# Weighing replacements in an antibody against a TIGR02647 family protein

The target is a TIGR02647 family protein from Gammaproteobacteria.

Target sequence (residues written without a prefix): MPYHDNVVDELNLLVKFNLRSMQEGIKVHHDAEISLVEAAERLHSKGMITQIDGGYLTDRGVETAEKAHALVAALEVKMY

Starting antibody Fv (heavy chain H:, light chain L:, each numbered sequentially): VH: QVQLVQSGAEVKKPGSSVKVSCKASGGTSNNYPIKWVRQAPGQGLEWMGGILPSNGVADYNQRFKGRVTITADESTSTAYMELSSLRSEDTAVYYCARSDYSRGKPIGLAYWGQGTLVTVSS VL: DIVMTQTPLSLSVTPGQPASISCRSSQSLLSELGFNRLHWYLQKPGQSPQLLIYFASNRFSGVPDRFSGSGSGTDFTLKISRVEAEDVGVYYCMQSRFLPKTFGQGTKLEIK

In silico complex, binder last:
């Protein structure tokens, strides 16, 4: 599989930092789905977010999130 | 208020190492990345790297690859920058700095330490 | 590495007159998220740098409104509407879109 489920979960969490309701950051509560809790832990261990359960994007996190948004935007371009 | 206090000035010989400390206080400063920037006499600013204190993950400017090690001790809210194999051109003021945040994103280096002069001479 | 080019490198200004500093980047600083990742700093004589403007045009807390930033993509400008004696120092632009972060070479502002 070119896209492991863990990577997809991490990408989905990264792009949530663009939601208007998340202006001060994100928190993944301990009783959320285990896949989401573990995705936040992996993003933190990779230096993408400031806290093990969310927080803010780091410089590395911003660079990665921007690449993820650019890919999604390219795939969602309207066909004429 | 976030404050960043650095260790004192140092005089070093070529080929040795220096380790500069940066203690953060005020606010929730121990959870945010700490960055290192240097300035040679009469020169501009040069970003060296940074660290996320909570897990020790560091990023480095490739110009310093192999010579810079950035670490942190979350329990004391202190970050460290160690520069090895010192040369005379490493004479500079070394700053630690931290971003502030807007909409979950860093907005620039809002808080700066006082600077640490490192002089490399024989 | 992204090259940041400032012009002029030095200027002398009569108190009360405007000043303008240009910063150009070798690549666009307009992020996919719609923000120009360009910041301005002032380093007063003998002091650490201080943040003036973030995201090209937003004044940081406590910065007087005579300072303004503009521009997008690769071309940015810092303006001081009326220069005061306390504005003396070196001004730097910095990009934060790409790692490593890089600064312009600085613009020294003096009072004549």
């Amino acid at each position: 599989m070119p896209y492991h489920d863990n990577v997809v979960d991490e990408l989905n969490l990264l792009v949530k930092f663009n939601l208007r309701s998340m202006q001060e950051g994100i928190k993944v509560h301990h009783d959320a789905e285990i896949s989401l809790v573990e995705a936040a832990e992996r993003l933190h261990s990779k230096g993408m977010i400031t806290q093990i359960d969310g927080g803010y994007l780091t410089d590395r996190g911003v660079e990665t999130a921007e690449k993820a948004h650019a890919l999604v935007a390219a795939l969602e371009v309207k066909m004429y | 208020q976030v404050q960043l206090v650095q260790s004192g000035a140092e005089v070093k010989k070529p080929g040795s190492s220096v380790k500069v400390s940066c203690k953060a206080s005020g606010g929730t400063s121990n959870n945010y990345p700490i960055k290192w920037v240097r300035q040679a006499p009469g020169q501009g600013l040069e970003w060296m790297g940074g660290i996320l204190p909570s897990n020790g993950v560091a990023d480095y400017n490739q110009r310093f690859k192999g010579r810079v090690t950035i670490t942190a001790d979350e329990s004391t809210s202190t970050a460290y920058m160690e520069l090895s194999s010192l040369r005379s051109e490493d004479t500079a003021v070394y700053y630690c700095a931290r971003s502030d945040y807007s909409r979950g994103k860093p907005i620039g280096l809002a808080y700066w330490g006082q600077g640490t002069l490192v002089t490399v001479s024989s | 590495d992204i090259v940041m080019t400032q012009t002029p490198l030095s200027l002398s200004v009569t108190p009360g007159q405007p000043a303008s500093i240009s910063c150009r980047s070798s690549q666009s600083l307009l992020s996919e998220l719609g923000f120009n990742r360009l910041h301005w700093y002032l380093q007063k004589p003998g002091q650490s740098p201080q943040l003036l403007i973030y995201f090209a045009s937003n004044r940081f807390s406590g910065v007087p409104d005579r300072f303004s930033g503009s521009g997008s993509g690769t071309d940015f400008t810092l303006k001081i509407s009326r220069v005061e004696a306390e504005d003396v120092g070196v001004y730097y632009c910095m990009q934060s879109r790409f790692l490593p972060k890089t600064f312009g070479q600085g613009t020294k502002l003096e009072i004549k």

Every structure and binding effect here is a computed prediction, and none has been measured.

## 1. H:K35H + H:N55T

How should we rate H:K35H + H:N55T as a change to binding?

Result: Neutral, by prediction. In CDR-H1, H:K35 forms a salt bridge with the target's D59, which histidine hardly reaches. In CDR-H2, threonine lies against H44 and S45 but lacks the asparagine's hydrogen bond to the H44 backbone. New packing by H:L52, H:Y101 and H:P106 may offset these losses. The starting antibody remains our working design.

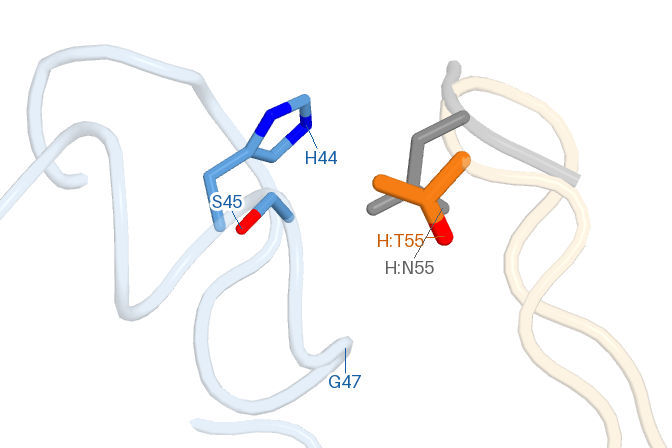
H:N55T is shown near H44, S45 and G47, with the old side chain gray, the new one orange and target residues blue. These views use one predicted model apiece and draw its polar contacts as dashes; the text follows the consensus of the predictions, so the two can differ.

## 2. H:Y32S

Does H:Y32S undermine what the working design does well?

Result: No, it is predicted to keep pace. The CDR-H1 tyrosine rests against Y56, whereas the much smaller serine only grazes T50. This pairing of aromatic rings seems dispensable, but removing it gains nothing, so the tyrosine stays.

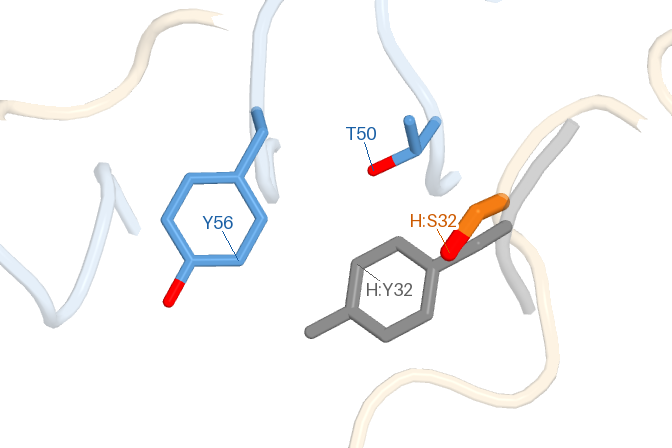
H:Y32S is shown with the target's T50 and Y56.

## 3. L:S31A

Is L:S31A expected to increase affinity?

Result: No, little change is expected. Alanine lacks the hydroxyl through which this CDR-L1 serine hydrogen-bonds to E66. Elsewhere L:L33 leaves H69, while H:R103 meets S21 and hydrogen bonds form to N18 and E63, perhaps in compensation. We keep the serine.

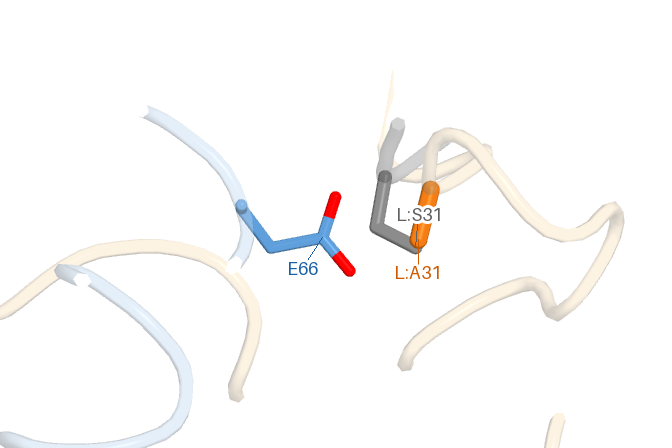
L:S31A is shown beside the target's E66.

## 4. H:K105Q

Could you say whether H:K105Q is favourable for binding?

Result: Yes, and the predicted gain is large. The CDR-H3 lysine only brushes F17 and N18, while glutamine settles against L19. H:P33 also meets T50, and the L:L99 backbone hydrogen-bonds to E63. A neutral amide plausibly suits this partly hydrophobic patch better than a charge with no partner. This mutant becomes the working design.

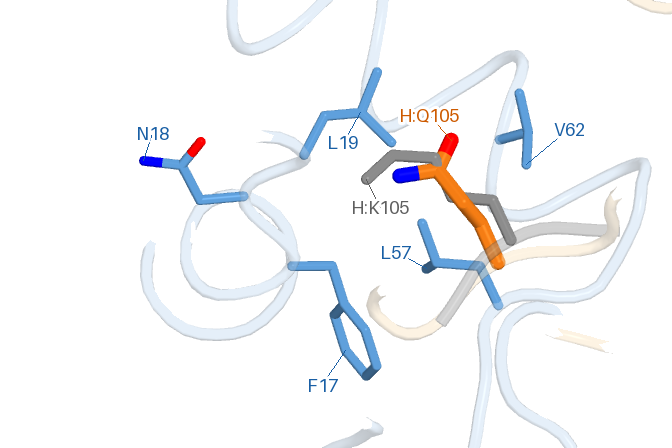
H:K105Q is shown among the target's F17, N18, L19, L57 and V62.

## 5. L:K101V

What rating would you give L:K101V?

Result: Most likely neutral, the prediction says. The CDR-L3 lysine lies against D59 and forms a salt bridge with it, but the short, uncharged valine scarcely reaches that far. H:K35 also pairs with D59, which may make the loss tolerable. The working design is unchanged.

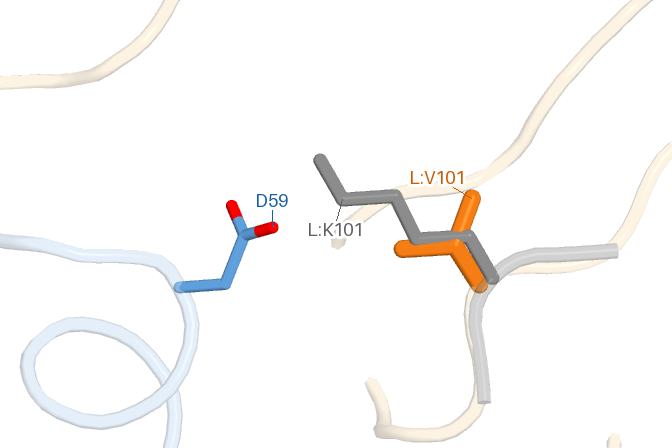
L:K101V is shown beside the target's D59.

## 6. H:R103L + L:R37T

Does H:R103L + L:R37T weaken the working design's hold?

Result: No, modelled binding stays about level. In CDR-H3, leucine contacts M22 where arginine contacted L19. In CDR-L1, threonine gives up both the packing against V62 and the salt bridge to E66. Added packing against T50, T58 and E66 from other binder residues may balance this. Neither replacement is kept.

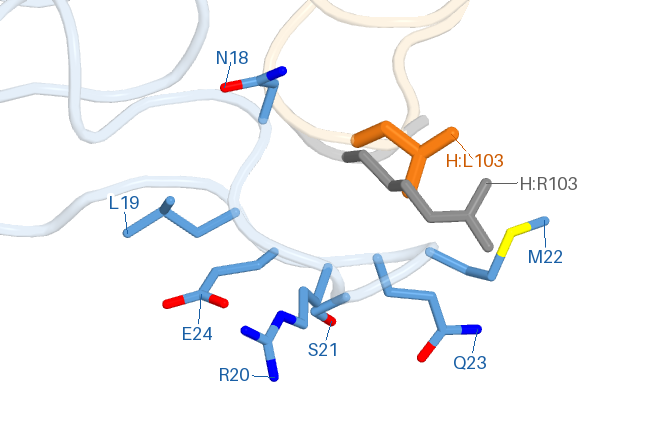
H:R103L is shown along the target stretch from N18 to E24.

## 7. L:S31R

Should we expect higher affinity from L:S31R?

Result: No, a large decrease is expected. In the working design, the serine now only skims E66. Arginine might seem a natural partner for that acid, yet it forms no salt bridge and merely grazes E66 and A70. Neighbouring L:E32 loses its backbone hydrogen bond to E66 and its contact with H69, and H:P33 leaves T50. The long side chain probably unsettles the loop, and we leave it behind.

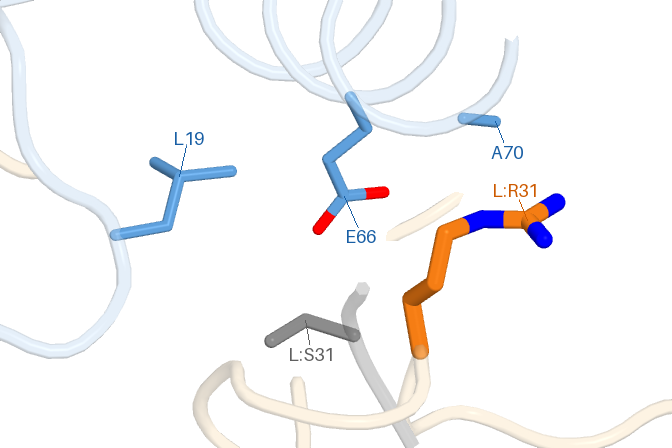
L:S31R is shown with the target's L19, E66 and A70.

## 8. H:R103I + L:S31L

Would you call H:R103I + L:S31L a favourable change?

Result: No, it is predicted to be unfavourable. Isoleucine trades the arginine's L19 contact for M22 and a backbone hydrogen bond with Q23. Leucine packs against L19 and E66, going beyond the serine's faint contact. Despite further gains elsewhere, H:G104 loses its backbone bond with L57, H:P33 leaves T50 and L:E32 leaves H69. Bulk at L:31 may again be the trouble, though this pair cannot isolate it. Both are set aside.

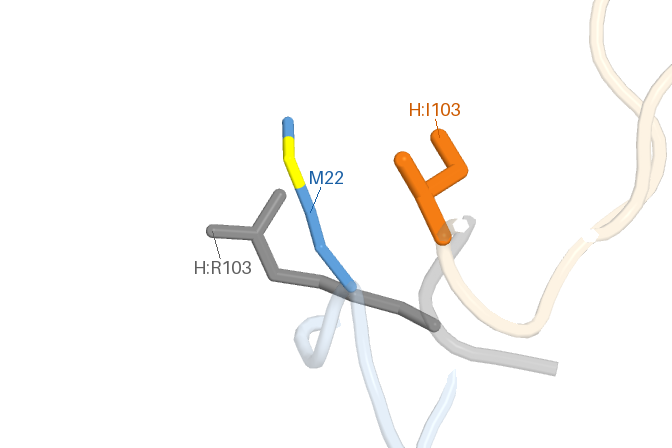
H:R103I is shown near the target's M22, with the old binder laid onto the new pose.

## 9. L:F35W

How does L:F35W rate for binding?

Result: It is computed to be neutral. The CDR-L1 phenylalanine leans on L19, while tryptophan, for all its size, makes only a glancing contact with N18. A larger ring appears to buy no useful surface here, so it is not adopted.

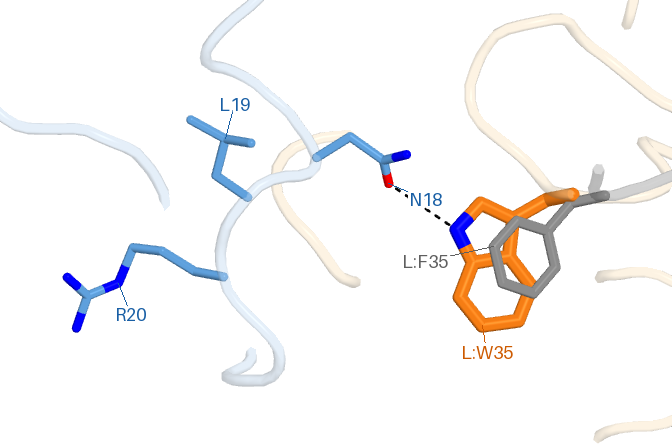
L:F35W is shown with the target's N18, L19 and R20.

## 10. L:L33F + L:K101V

Does L:L33F + L:K101V undercut the working design?

Result: No, it holds its own in the prediction. In CDR-L1, phenylalanine keeps the leucine's contacts with N18 and H69, exchanges L19 for A65, and hydrogen-bonds to N18 through its backbone. Valine again forfeits the salt bridge to D59, while H:R103 gains a backbone bond with M22. Since L:K101V alone is neutral, the ring seems merely tolerated. Neither replacement goes forward.

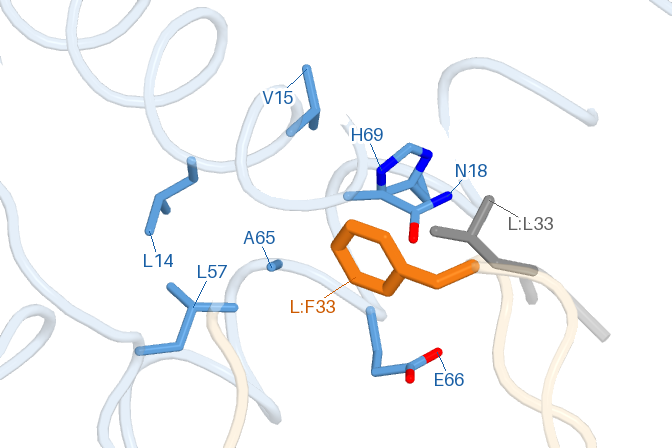
L:L33F is shown among target residues including N18, A65 and H69.

## 11. H:K35H + H:N55Q

Is affinity expected to rise with H:K35H + H:N55Q?

Result: No, a steep fall is expected. Histidine makes a hydrogen bond to D59 in place of the salt bridge, and L:K101 stops packing there. Glutamine moves the asparagine's packing and hydrogen bond from H44 to S45. The same histidine is tolerated alongside threonine in mutant 1, so suspicion falls on the longer glutamine, or on the combination. We keep neither.

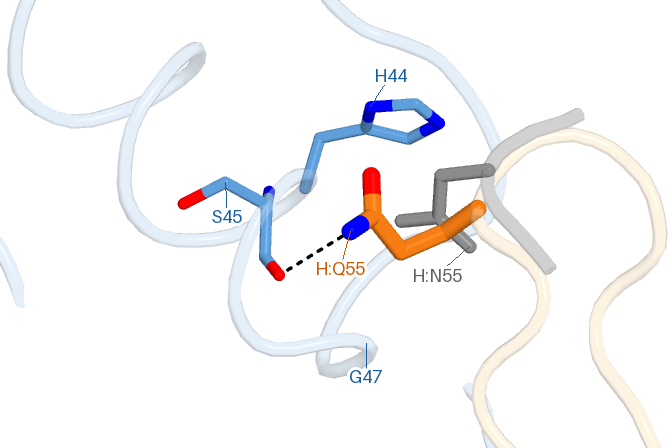
H:N55Q is shown with the target's H44, S45 and G47.

## 12. L:F35V + L:F98K

May I ask whether L:F35V + L:F98K favours binding?

Result: Yes, the prediction is favourable. Valine preserves the contact with L19, and in CDR-L3 lysine is as marginal at E63 as phenylalanine was. Nearby, L:L33 gains a backbone hydrogen bond with L19 and packs against V62 and A65 while leaving N18. Packing by L:E32 on H69 and L:K101 on D59 is also lost. CDR-L1 may be seated better, but neither replacement can take the credit alone. Both enter the working design.

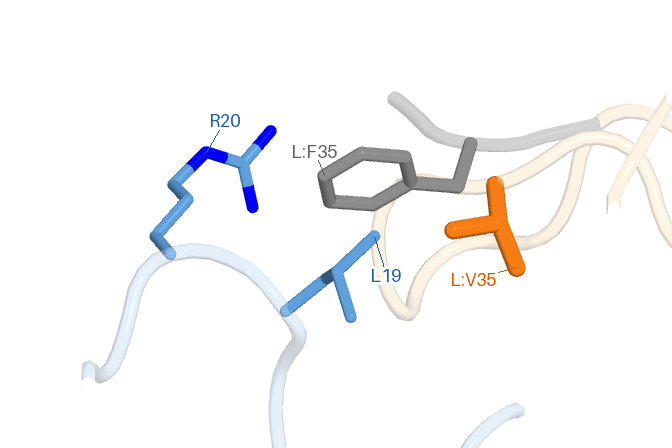
L:F35V is shown beside the target's L19 and R20.

## 13. H:N55S

Where would you place H:N55S, between helpful and harmful?

Result: Neutral is the prediction. Serine still lies against H44 but misses the hydrogen bond to its backbone. H:L52 picks up G47, and L:L33 loses its backbone bond with L19. A short side chain that stays on H44 appears sufficient. The asparagine remains.

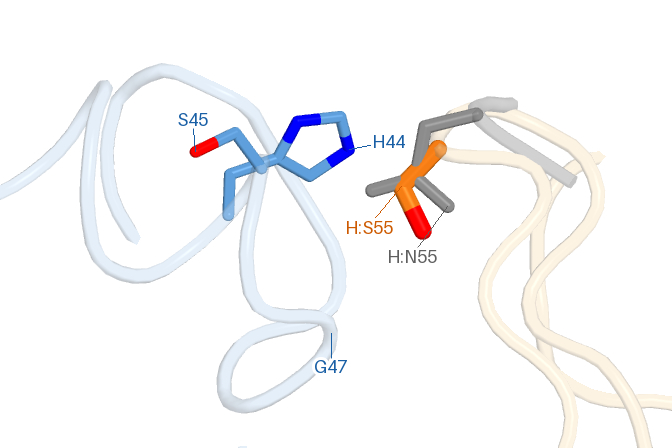
H:N55S is shown near the target's H44, S45 and G47.

## 14. L:E32L

Does L:E32L erode what the working design has achieved?

Result: No, predicted binding is much the same. Like the CDR-L1 glutamate, leucine packs against E66 and A70 and hydrogen-bonds to E66 through its backbone. None of this requires a charge, which may explain the indifference. We stay with glutamate.

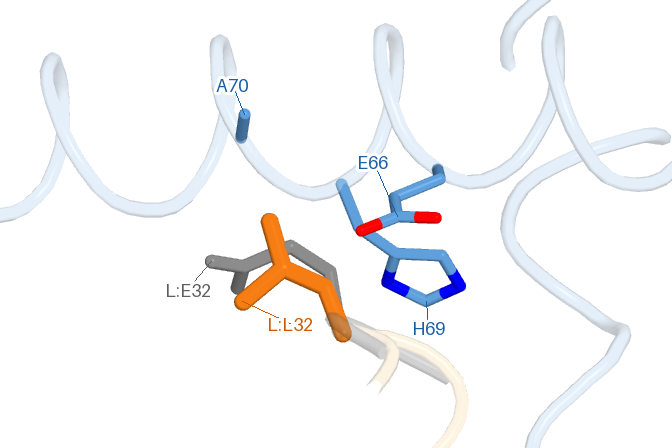
L:E32L is shown with the target's E66, H69 and A70.

## 15. L:R37Y

Do we expect L:R37Y to raise affinity?

Result: Yes, an increase is expected. In the current working design, the arginine contacts V62 but no longer forms its salt bridge. Tyrosine packs against both V62 and E66 and hydrogen-bonds to E66, so a ring tipped with a hydroxyl seems to suit this mixed surface. H:Q105 gains a hydrogen bond to N18 and contact with L57, and L:E32 regains H69, although H:R103 lets go of L19 and M22. The tyrosine is carried forward.

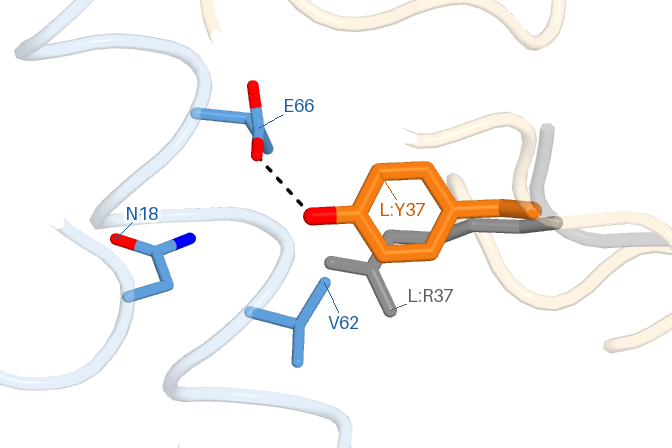
L:R37Y is shown with the target's N18, V62 and E66.

## 16. L:K98T

How would you judge L:K98T?

Result: Neutral, as modelled. The lysine now rests against E63, which the shorter threonine hardly touches, and the backbone hydrogen bond from L:L99 to E63 also goes. These contacts apparently add little. The working design keeps its lysine.

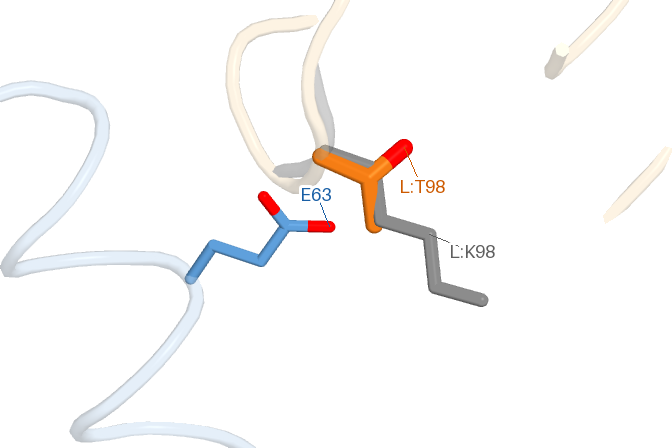
L:K98T is shown beside the target's E63.

## 17. L:S31Y

Does L:S31Y undermine the working design?

Result: Yes, it is predicted to weaken binding. Tyrosine packs against E66, which serine only skims, but H:Q105 loses its hydrogen bond to N18, L:E32 leaves A73 and L:K98 leaves E63. As with arginine and leucine, a larger residue here seems to cost contacts elsewhere. The serine stays.

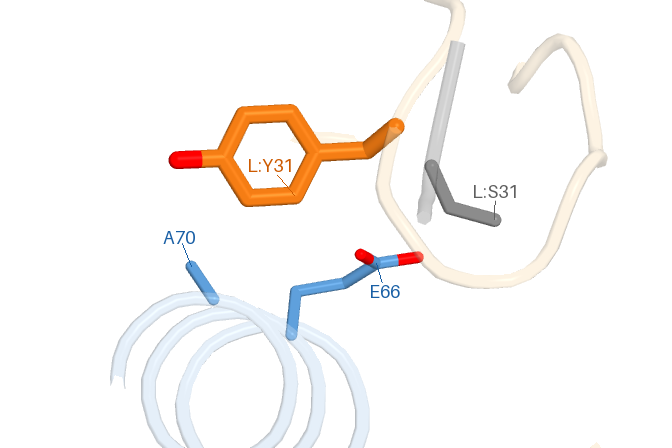
L:S31Y is shown with the target's E66 and A70.

## 18. H:N55S

Could you say whether H:N55S is favourable now that L:Y37 is present?

Result: It is predicted to be neither favourable nor harmful. Serine again keeps the packing against H44 and drops the hydrogen bond. H:L52 meets G47 and H:V57 meets K46, possibly making up the difference. The replacement is not kept.

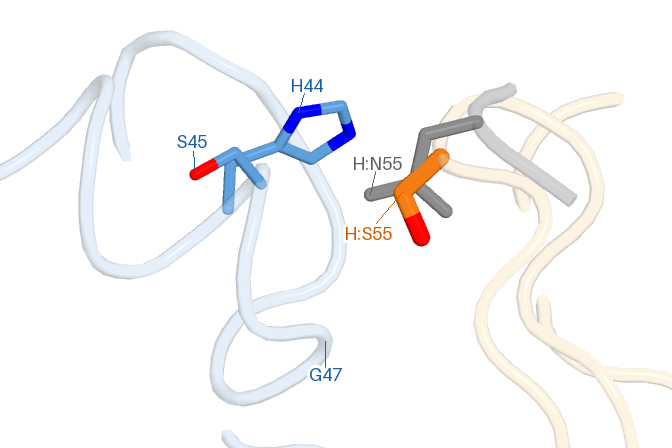
H:N55S is shown with the target's H44, S45 and G47.

## What does this target want from a binder?

The best design overall carries H:K105Q + L:F35V + L:R37Y + L:F98K and is predicted to bind far better than the start, with a confidently modelled interface.

Final sequence: VH: QVQLVQSGAEVKKPGSSVKVSCKASGGTSNNYPIKWVRQAPGQGLEWMGGILPSNGVADYNQRFKGRVTITADESTSTAYMELSSLRSEDTAVYYCARSDYSRGQPIGLAYWGQGTLVTVSS VL: DIVMTQTPLSLSVTPGQPASISCRSSQSLLSELGVNYLHWYLQKPGQSPQLLIYFASNRFSGVPDRFSGSGSGTDFTLKISRVEAEDVGVYYCMQSRKLPKTFGQGTKLEIK

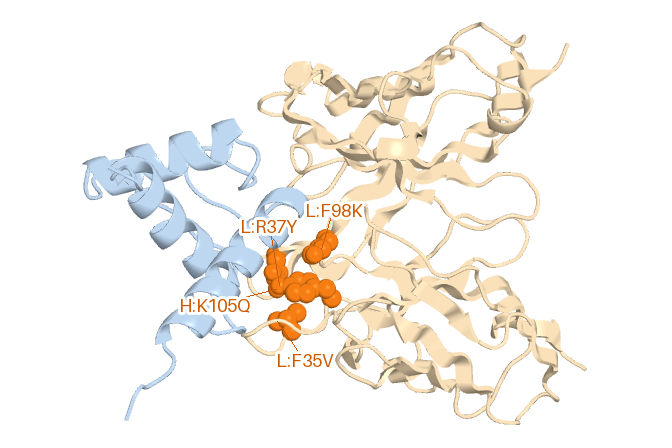
The final complex is shown with the target pale blue, the binder pale orange and side chains that differ from the start as orange spheres.

The predicted gains gather around the target's N18, L19, V62 and E66. The clearest preference is for neutral, polar glutamine over lysine at H:105, followed by tyrosine at L:37, where it offers both packing and a hydrogen bond. Valine at L:35 and lysine at L:98 are favoured as a pair over two phenylalanines, though threonine serves about as well at L:98. Around them, H:G104 bonds through its backbone to Q23 and L57, H:P106 and L:L33 supply hydrophobic packing, and L:R97 pairs with E66.

Elsewhere, H:K35 and L:K101 offer positive charges to the target's D59, the binder's H:D59 pairs with R60, and H:Y101 covers T50 and Y56. A modelled contact need not be essential, however: H:Y32, L:E32 and L:K101 each tolerate a very different side chain, and positions never replaced remain untested.

At H:55, the predictions favour a compact polar residue that stays on H44, such as asparagine or serine, and they caution against glutamine there together with histidine at H:35. Above all, they favour keeping L:31 small, as serine or alanine, because every mutant with a bulky residue at that position is predicted to bind less well.